Interviewer: The target is a PDZ domain-containing protein from Rotaria socialis: MSTYTMLHVTIQRDSNSVPWGFRMAGGRDHGGPLQIQTVNPNSLSERCGMRTNDYILRIGQISAEFLQHQEAHELIKRQSNVLDLILQRGAVPTTADYNSRANFPTHQPAQHRPPAHVVPQSQYQPPPQHHSSQVFI

The starting binder is a nanobody: QVKLEESGGGLVQAGGSLRLSCAASGSTDSIAIMGWFRQAPGKEREFVADINTDDGKTYYADSVKGRFTIYRDNYKNTVYLQMNSLKPEDTAVYYCNAEGPWPGGAYWGQGTQVTVSS

Modelled complex:
């Protein structure tokens, strides 16, 4: 029985000053997968079919499965006029399943020359608890 | 787990056609989306096309719409990329990609070279 839907969402915008129209939560440093938290009404993201609670599996060519929150944010921010996402709707992984895999991440090289400053650059710190890290991306 | 094997690359004149194949083997029940990326020398890898293995829905990069067609063999876990009206700018290593649902993963082939001469 299918308990999930996989979606490819391609969001196009005319300039970098136009927001994509969503917020995300989660990340490896938060103990859970990256997930769409909100989608702004009438946004580019809404019109492309993004929904609250979708899980982000891939951002462009980079697996998002075990990215830290800030790594994912920076990766999305660096996208210019096109943001490609693979999303999963439904079949939510348990926290235990996620953390089991996150403790031994298999960050496979996608090919021989990955974008070096995206994946291996640094460990992101968790967002400060005292500041809102909600960003319309 | 899942192993992806590309074939069909080669040298072709501009305006010509090639068909790439990607065969998946192993635990293929975990695959939900299969597709292609490409990387030209000195450039970042870019999305080309993919297909949802459940409903057959396809997506294409704008640069290849109308020239490339992705389709799959329902019983062999094989996807094909038919590339028509090839241009020198299509020259790249083409990588097969497969994505599974949580807690799945991304799988990548080793790539096949496509070279389009003027």
């Amino acid at each position: 029985m299918s308990t999930y839907t996989m979606l490819h969402v391609t969001i196009q915008r005319d300039s970098n000053s136009v927001p994509w129209g969503f917020r995300m939560a989660g990340g490896r440093d938060h103990g859970g997968p990256l997930q769409i938290q909100t989608v702004n009404p009438n946004s580019l993201s809404e019109r492309c079919g993004m929904r609250t609670n979708d899980y982000i599996l891939r951002i462009g060519q980079i697996s998002a499965e075990f990215l830290q929150h800030q790594e994912a944010h920076e990766l999305i921010k660096r996208q210019s006029n096109v943001l490609d996402l693979i999303l999963q709707r439904g079949a939510v992984p348990t926290t235990a399943d996620y953390n089991s895999r996150a403790n031994f991440p298999t960050h496979q090289p996608a090919q021989h020359r990955p974008p070096a400053h995206v994946v291996p650059q640094s460990q992101y710190q968790p967002p400060p608890q005292h500041h809102s890290s909600q960003v319309f991306i | 787990q899942v192993k992806l094997e590309e074939s069909g690359g080669g040298l072709v004149q501009a305006g010509g056609s090639l068909r790439l194949s990607c065969a998946a083997s192993g635990s293929t029940d975990s695959i939900a989306i299969m597709g292609w990326f490409r990387q030209a020398p000195g450039k970042e890898r870019e999305f080309v096309a993919d297909i949802n293995t459940d409903d057959g829905k396809t997506y294409y990069a704008d640069s290849v719409k109308g020239r490339f067609t992705i389709y799959r063999d329902n019983y062999k876990n094989t996807v094909y990329l038919q590339m028509n009206s090839l241009k020198p700018e299509d020259t790249a290593v083409y990588y097969c990609n497969a994505e599974g649902p949580w807690p799945g993963g991304a799988y990548w082939g080793q790539g096949t070279q496509v070279t389009v001469s003027s």

Where do they meet?

Designer: Along target strands bearing M6, H8, R58 and I86, and on nearby loops and helix. The binder's A32 and I33 in CDR1 cover target M6, while D50 and Y59 in CDR2 engage target H8. In CDR3, N97 and E99 hold target R58, and W102 lies among target residues including L57, P93 and Y98. Numbering runs sequentially along each chain, without an antibody scheme. All structures and binding outcomes here are computed predictions, not measurements.

Interviewer: Is the binder expected to keep, gain or lose binding with S30H, N52I and P103F?

Designer: Likely to gain, so this becomes the baseline. In CDR3, proline touches only target R101, whereas phenylalanine also reaches F66, P93 and D97, and the backbone hydrogen bond moves from R101 to E65 as the pose shifts. That broader contact may outweigh losing N52's hydrogen bond to the target's M6 backbone. Neither residue at binder position 30 makes steady contact.

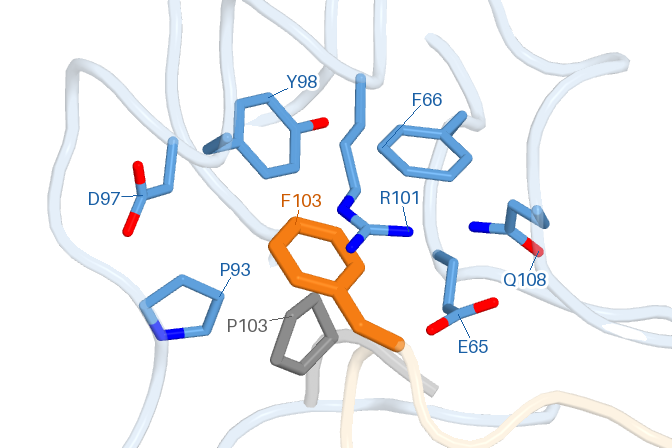
P103F near target E65, F66, P93, D97 and R101, with the old side chain gray, the new one orange and target residues blue. These views use one predicted model apiece and draw its polar contacts as dashes; the text goes by what most predictions agree on, which may be fewer bonds.

Interviewer: Which binds more tightly, the baseline or a design with D50Q, G100S and Y107E?

Designer: The baseline, by a wide predicted margin. There, D50 hydrogen-bonds to target H8, G100 grazes target M6 and L57, and Y107 rests on target A110. The variant cannot be placed reliably, so which change does the harm is unclear.

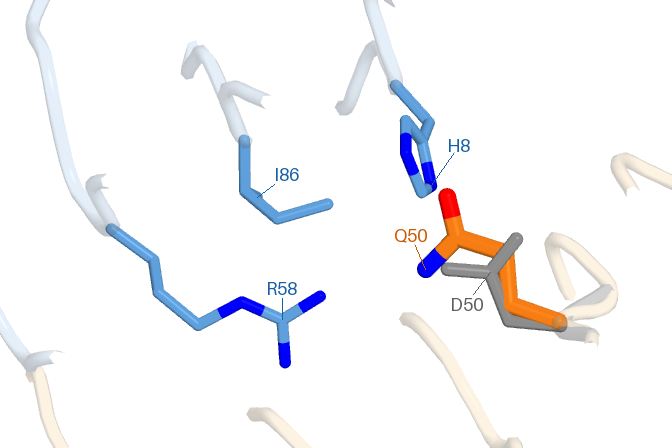
D50Q laid onto the earlier pose, with target H8, R58 and I86.

Interviewer: What's the binding outcome of I52L with F103D?

Designer: A predicted reduction, with no dependable pose. I52 only skims the target, so I suspect position 103. Aspartate would remove the ring lying on target F66 and P93 and bring negative charge near target E65 and D97.

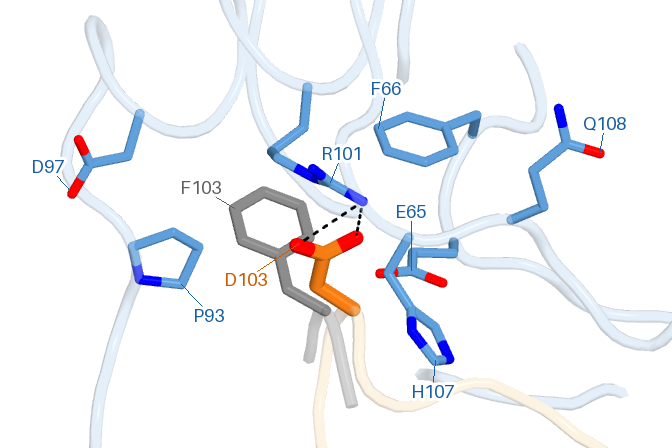
F103D with target E65, F66, P93, D97 and R101.

Interviewer: Should A32G with T53A keep, gain or lose binding?

Designer: Likely to lose it. A32's methyl group sits against target M6, which glycine hardly reaches. Position 53 in CDR2 has no steady contact either way. The binder shifts and its D62 loses a hydrogen bond to target Q12, so these small side chains may help seat it.

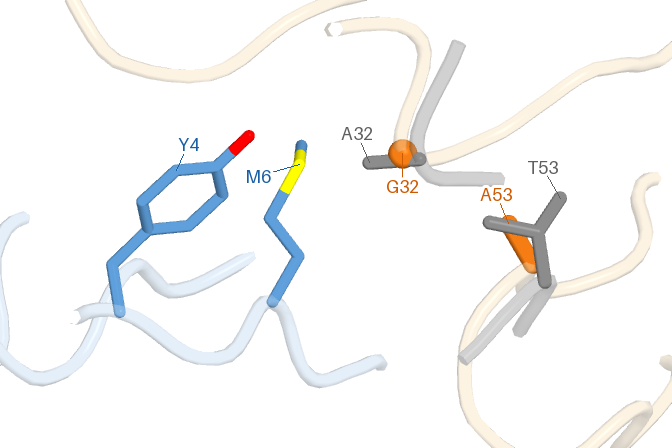
A32G and T53A with target Y4 and M6.

Interviewer: Compare D50E, W102M and G105E with the baseline: which binds more tightly?

Designer: The baseline is predicted to, by far. The variant has no trustworthy pose. Methionine probably cannot cover the broad surface that W102 does, and glutamate may be too long to preserve D50's bond to target H8. G105 has no steady contact to lose.

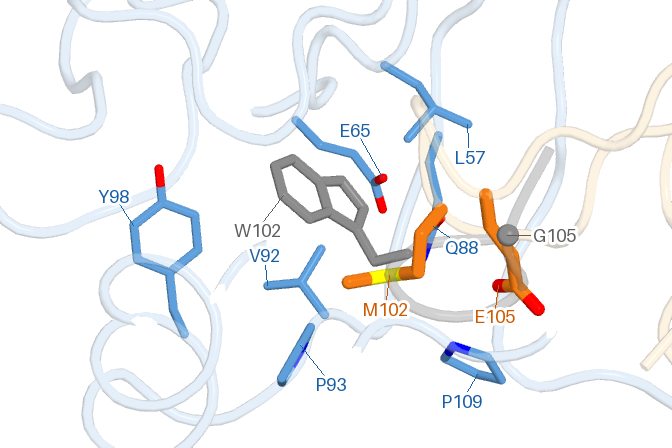
W102M and G105E laid onto the earlier pose, with target L57, E65, Q88, P93 and Y98.

Interviewer: What comes of Y59Q with G100Q?

Designer: A large predicted reduction in binding, with the binder's placement uncertain. The changes remove Y59's ring from target H8 and add a side chain at G100. Glycine allows backbone bends that other residues resist, which CDR3 may need here.

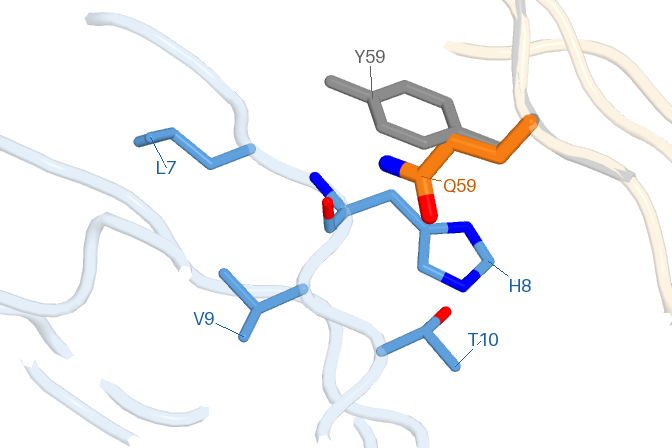
Y59Q laid onto the earlier pose, with target L7, H8, V9 and T10.

Interviewer: Would you expect E99I with A106D to keep, gain or lose binding?

Designer: Likely to gain a great deal, and both changes join the baseline. Isoleucine gives up E99's salt bridge to target R58 but still lies against it. Meanwhile D106 forms its own salt bridge to R58, where alanine only brushes target residues 110 to 112. Arginine has a hydrocarbon stem and a charged tip, and this pair plausibly suits both. The binder's R45 also regains contact with target Q61.

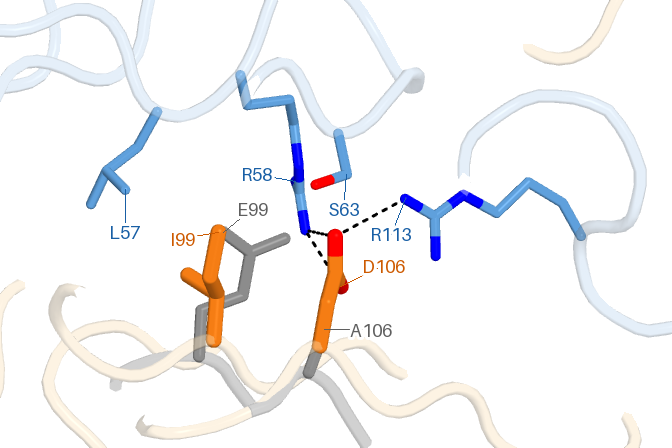
A106D and E99I with target L57, R58, S63 and R113.

Interviewer: Which holds more tightly, that baseline or a design with Y59R, F103P and D106P?

Designer: The baseline, by a large computed margin. No reliable pose emerges for the variant. It removes the ring on target H8, the ring on target F66 and P93, and the salt bridge to R58, and any of those losses could matter.

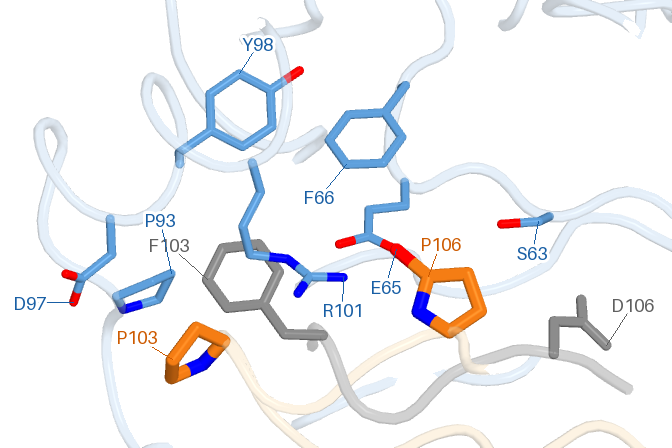
F103P and D106P with target S63, E65, F66, P93 and R101.

Interviewer: What's the binding outcome of D50Q with F103P?

Designer: A large predicted reduction, again without a convincing pose. Glutamine removes the charge from the binder's partner for target H8. Proline lacks both F103's aromatic surface and a backbone NH to donate a hydrogen bond. Their effects cannot be separated here.

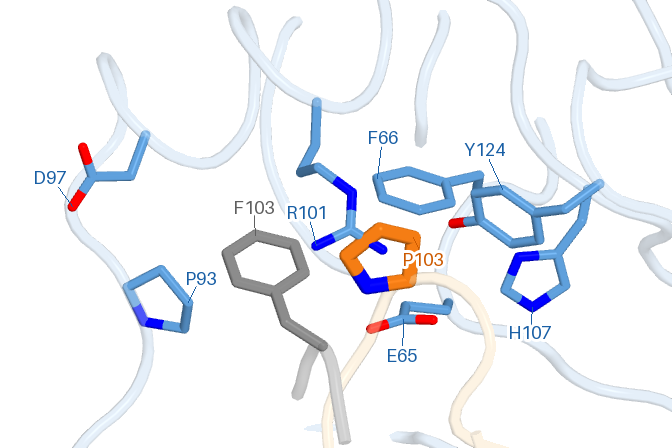
F103P laid onto the earlier pose, with target E65, F66, P93, D97 and R101.

Interviewer: Do A32S, D50T and I99V together keep, gain or lose binding?

Designer: Likely to lose it. S32 still meets target M6, and T50 still hydrogen-bonds to target H8, but the shorter V99 only grazes target R58. Looser packing there is one possible cause, and the lost charge at binder position 50 is another.

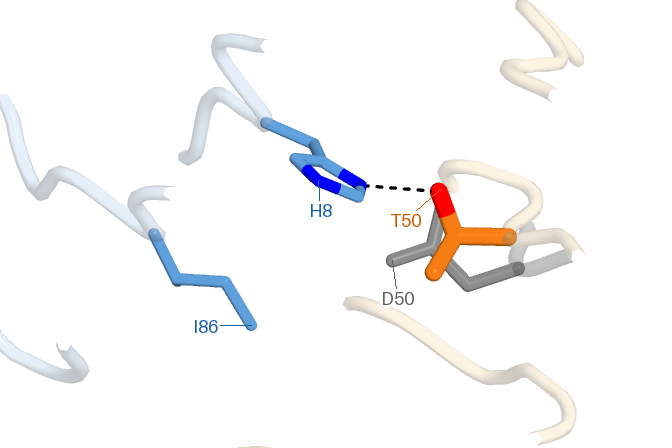
D50T with target H8 and I86.

Interviewer: Set I52N, T58P and G100Y against the baseline: which binds more tightly?

Designer: The baseline is strongly favored in the prediction. N52 recovers its hydrogen bond to the target's M6 backbone, but Y100 scarcely touches target L57 and E65, and binder position 58 still has no steady contact. The pose shifts, taking W102 off target Y98 and F103 off target D97. Proline or tyrosine may be distorting the loops.

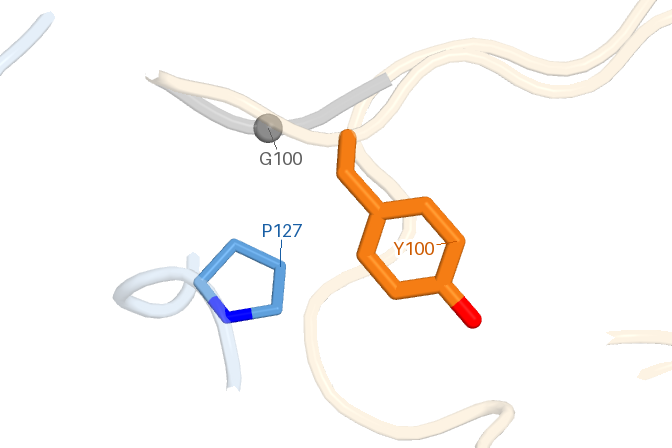
G100Y with target P127.

Interviewer: What do D50T and P101R do to binding?

Designer: They bring a large predicted reduction. T50 keeps the bond to target H8, and the new arginine lies against target Y4 as proline does, so local contacts don't explain it. The binder moves, with W102 leaving target P33, L57 and E65 for A91. Proline's rigidity may help organize CDR3.

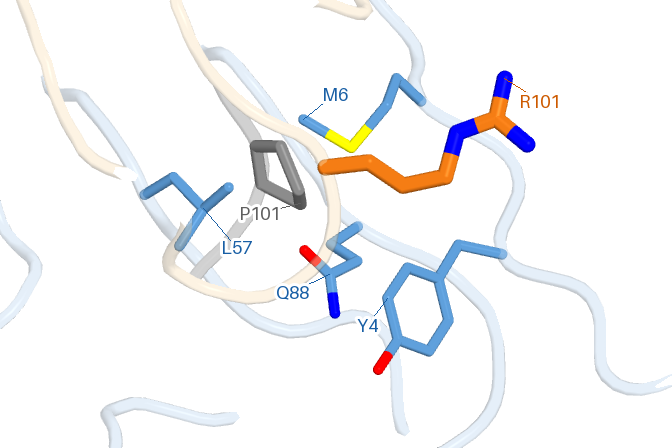
P101R with target Y4, M6, L57 and Q88.

Interviewer: Is N97G with D106L expected to keep, gain or lose binding?

Designer: Likely to lose it. Target R58 loses both its hydrogen bond from N97 and its salt bridge from D106. Leucine settles against target R58 and S63, but nonpolar contact seems a poor substitute for polar partners around that charge.

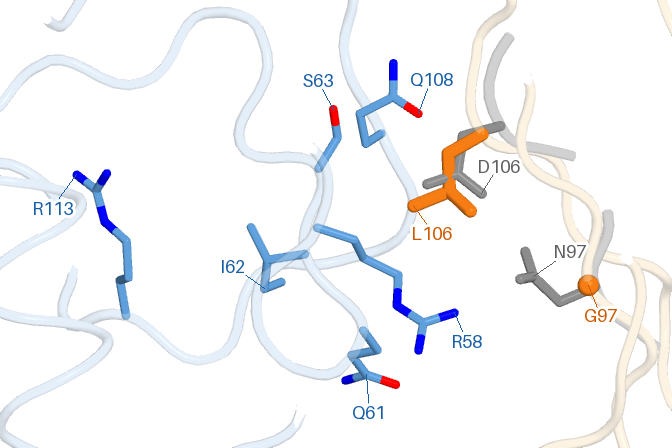
D106L and N97G with target R58, Q61, I62 and S63.

Interviewer: Between the baseline and G100K with P101G, which binds more tightly?

Designer: The baseline, as modelled. Lysine finds no steady partner in place of G100's light contacts, and G101 gives up proline's contact with target Y4. Moving the flexible residue along while removing the rigid one may unsettle the loop leading to W102.

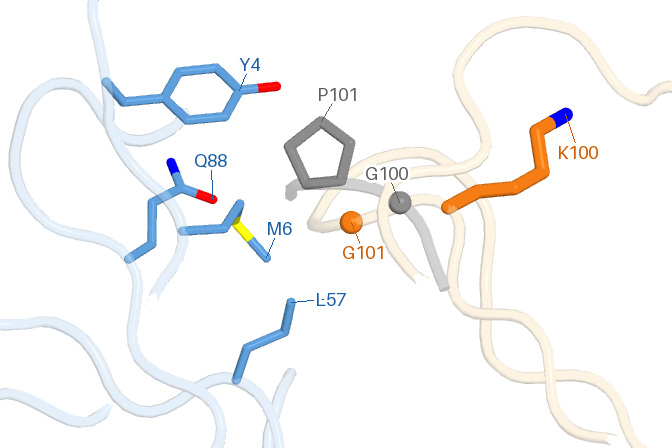
P101G and G100K with target Y4, M6, L57 and Q88.

Interviewer: What's the outcome of I33F, P101D and D106L?

Designer: A large reduction in predicted binding. F33 adds target H8 to isoleucine's contacts with M6 and I86, and D101 adds a hydrogen bond to target Y4. But the pose shifts, and L106 lies on target I62 and S63, with the R58 salt bridge gone. Added contacts need not make a better fit.

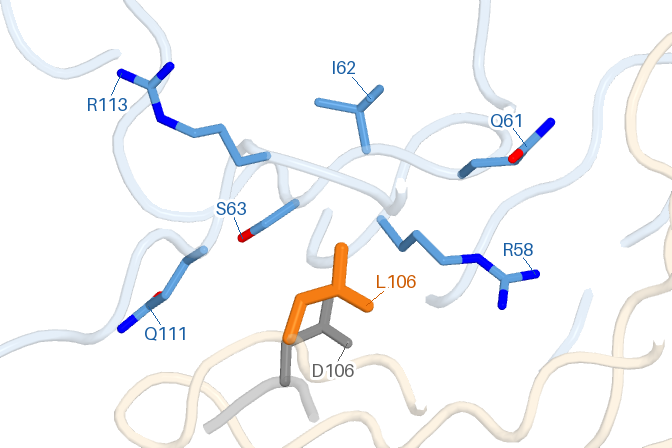
D106L with target R58, Q61, I62 and S63.

Interviewer: Should I52N with G104L keep, gain or lose binding?

Designer: Likely to gain, making this the baseline. Where isoleucine only skims target M6, N52 hydrogen-bonds to its backbone, and Y59 now bonds to the target's H8 backbone. As the pose shifts, I99 reaches target I86, and W102 trades target P33, L57 and E65 for a bond to the A91 backbone. L104 merely brushes target A110, where glycine has no steady contact. The backbone bonds may explain the gain, though neither change is isolated.

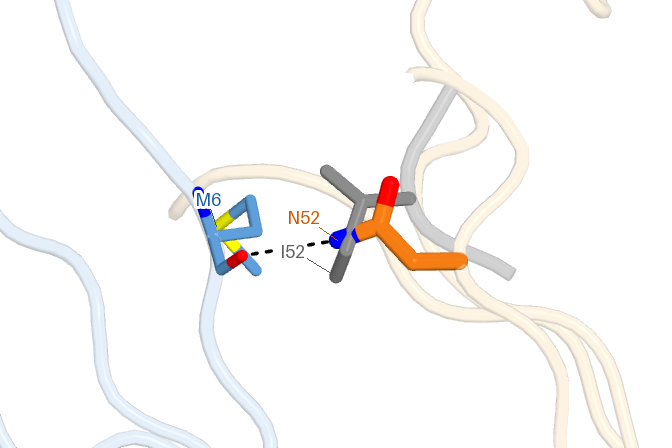
I52N with target M6.

Interviewer: Compare H30S, N52I and D54E with that baseline: which binds more tightly?

Designer: The baseline is expected to. Its H30 hydrogen-bonds to target Y4, which serine hardly reaches. The variant shifts and loses the bonds from positions 52 and 59 to the target's backbone, while position 54 has no steady contact either way. Those lost hydrogen bonds are a plausible cause.

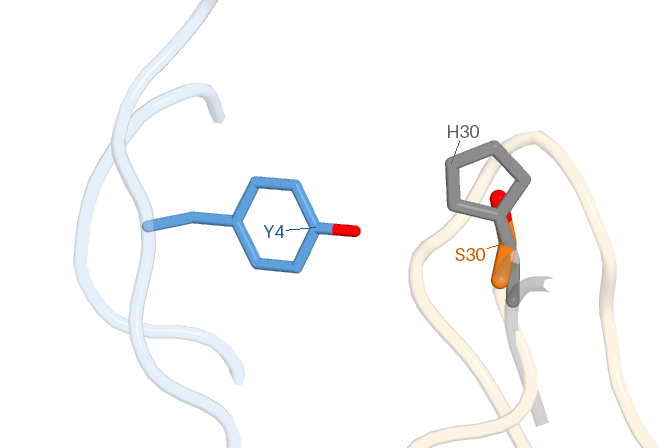
H30S with target Y4.

Interviewer: Which design is best overall?

Designer: The one carrying S30H, E99I, P103F, G104L and A106D, with position 52 back to asparagine. Its interface is confidently modelled, and its predicted binding is far better than the starting design's.

Its sequence is: QVKLEESGGGLVQAGGSLRLSCAASGSTDHIAIMGWFRQAPGKEREFVADINTDDGKTYYADSVKGRFTIYRDNYKNTVYLQMNSLKPEDTAVYYCNAIGPWFLGDYWGQGTQVTVSS

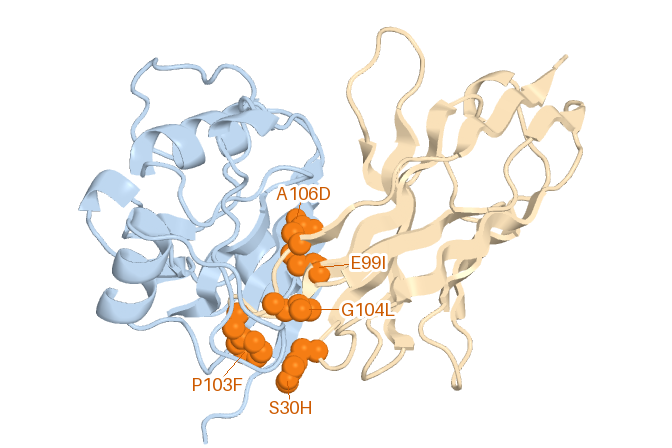
The final complex, with the target pale blue, the binder pale orange and side chains that differ from the start as orange spheres.

Interviewer: So what does this target want from a binder?

Designer: The changes come in groups, so individual roles are inferred. The predictions favor surrounding target R58 with an acid at binder position 106, a hydrogen-bonding asparagine at 97 and a hydrophobic isoleucine at 99. Along target M6 and H8, they favor nonpolar A32 and I33, D50 for the histidine, and N52 and Y59 for the backbone, with H30 bonding to target Y4 nearby.

They also favor large aromatics at binder positions 102 and 103, whose partners vary with the pose. In the best design, W102 lies among target Y55, V92, P93, D97 and R101, and F103 meets target Y4 and P114. Every design that replaces the binder's D50, G100 or P101 fares worse, so the predictions argue against disturbing those, removing the aromatic rings or leaving target R58 without an acidic partner.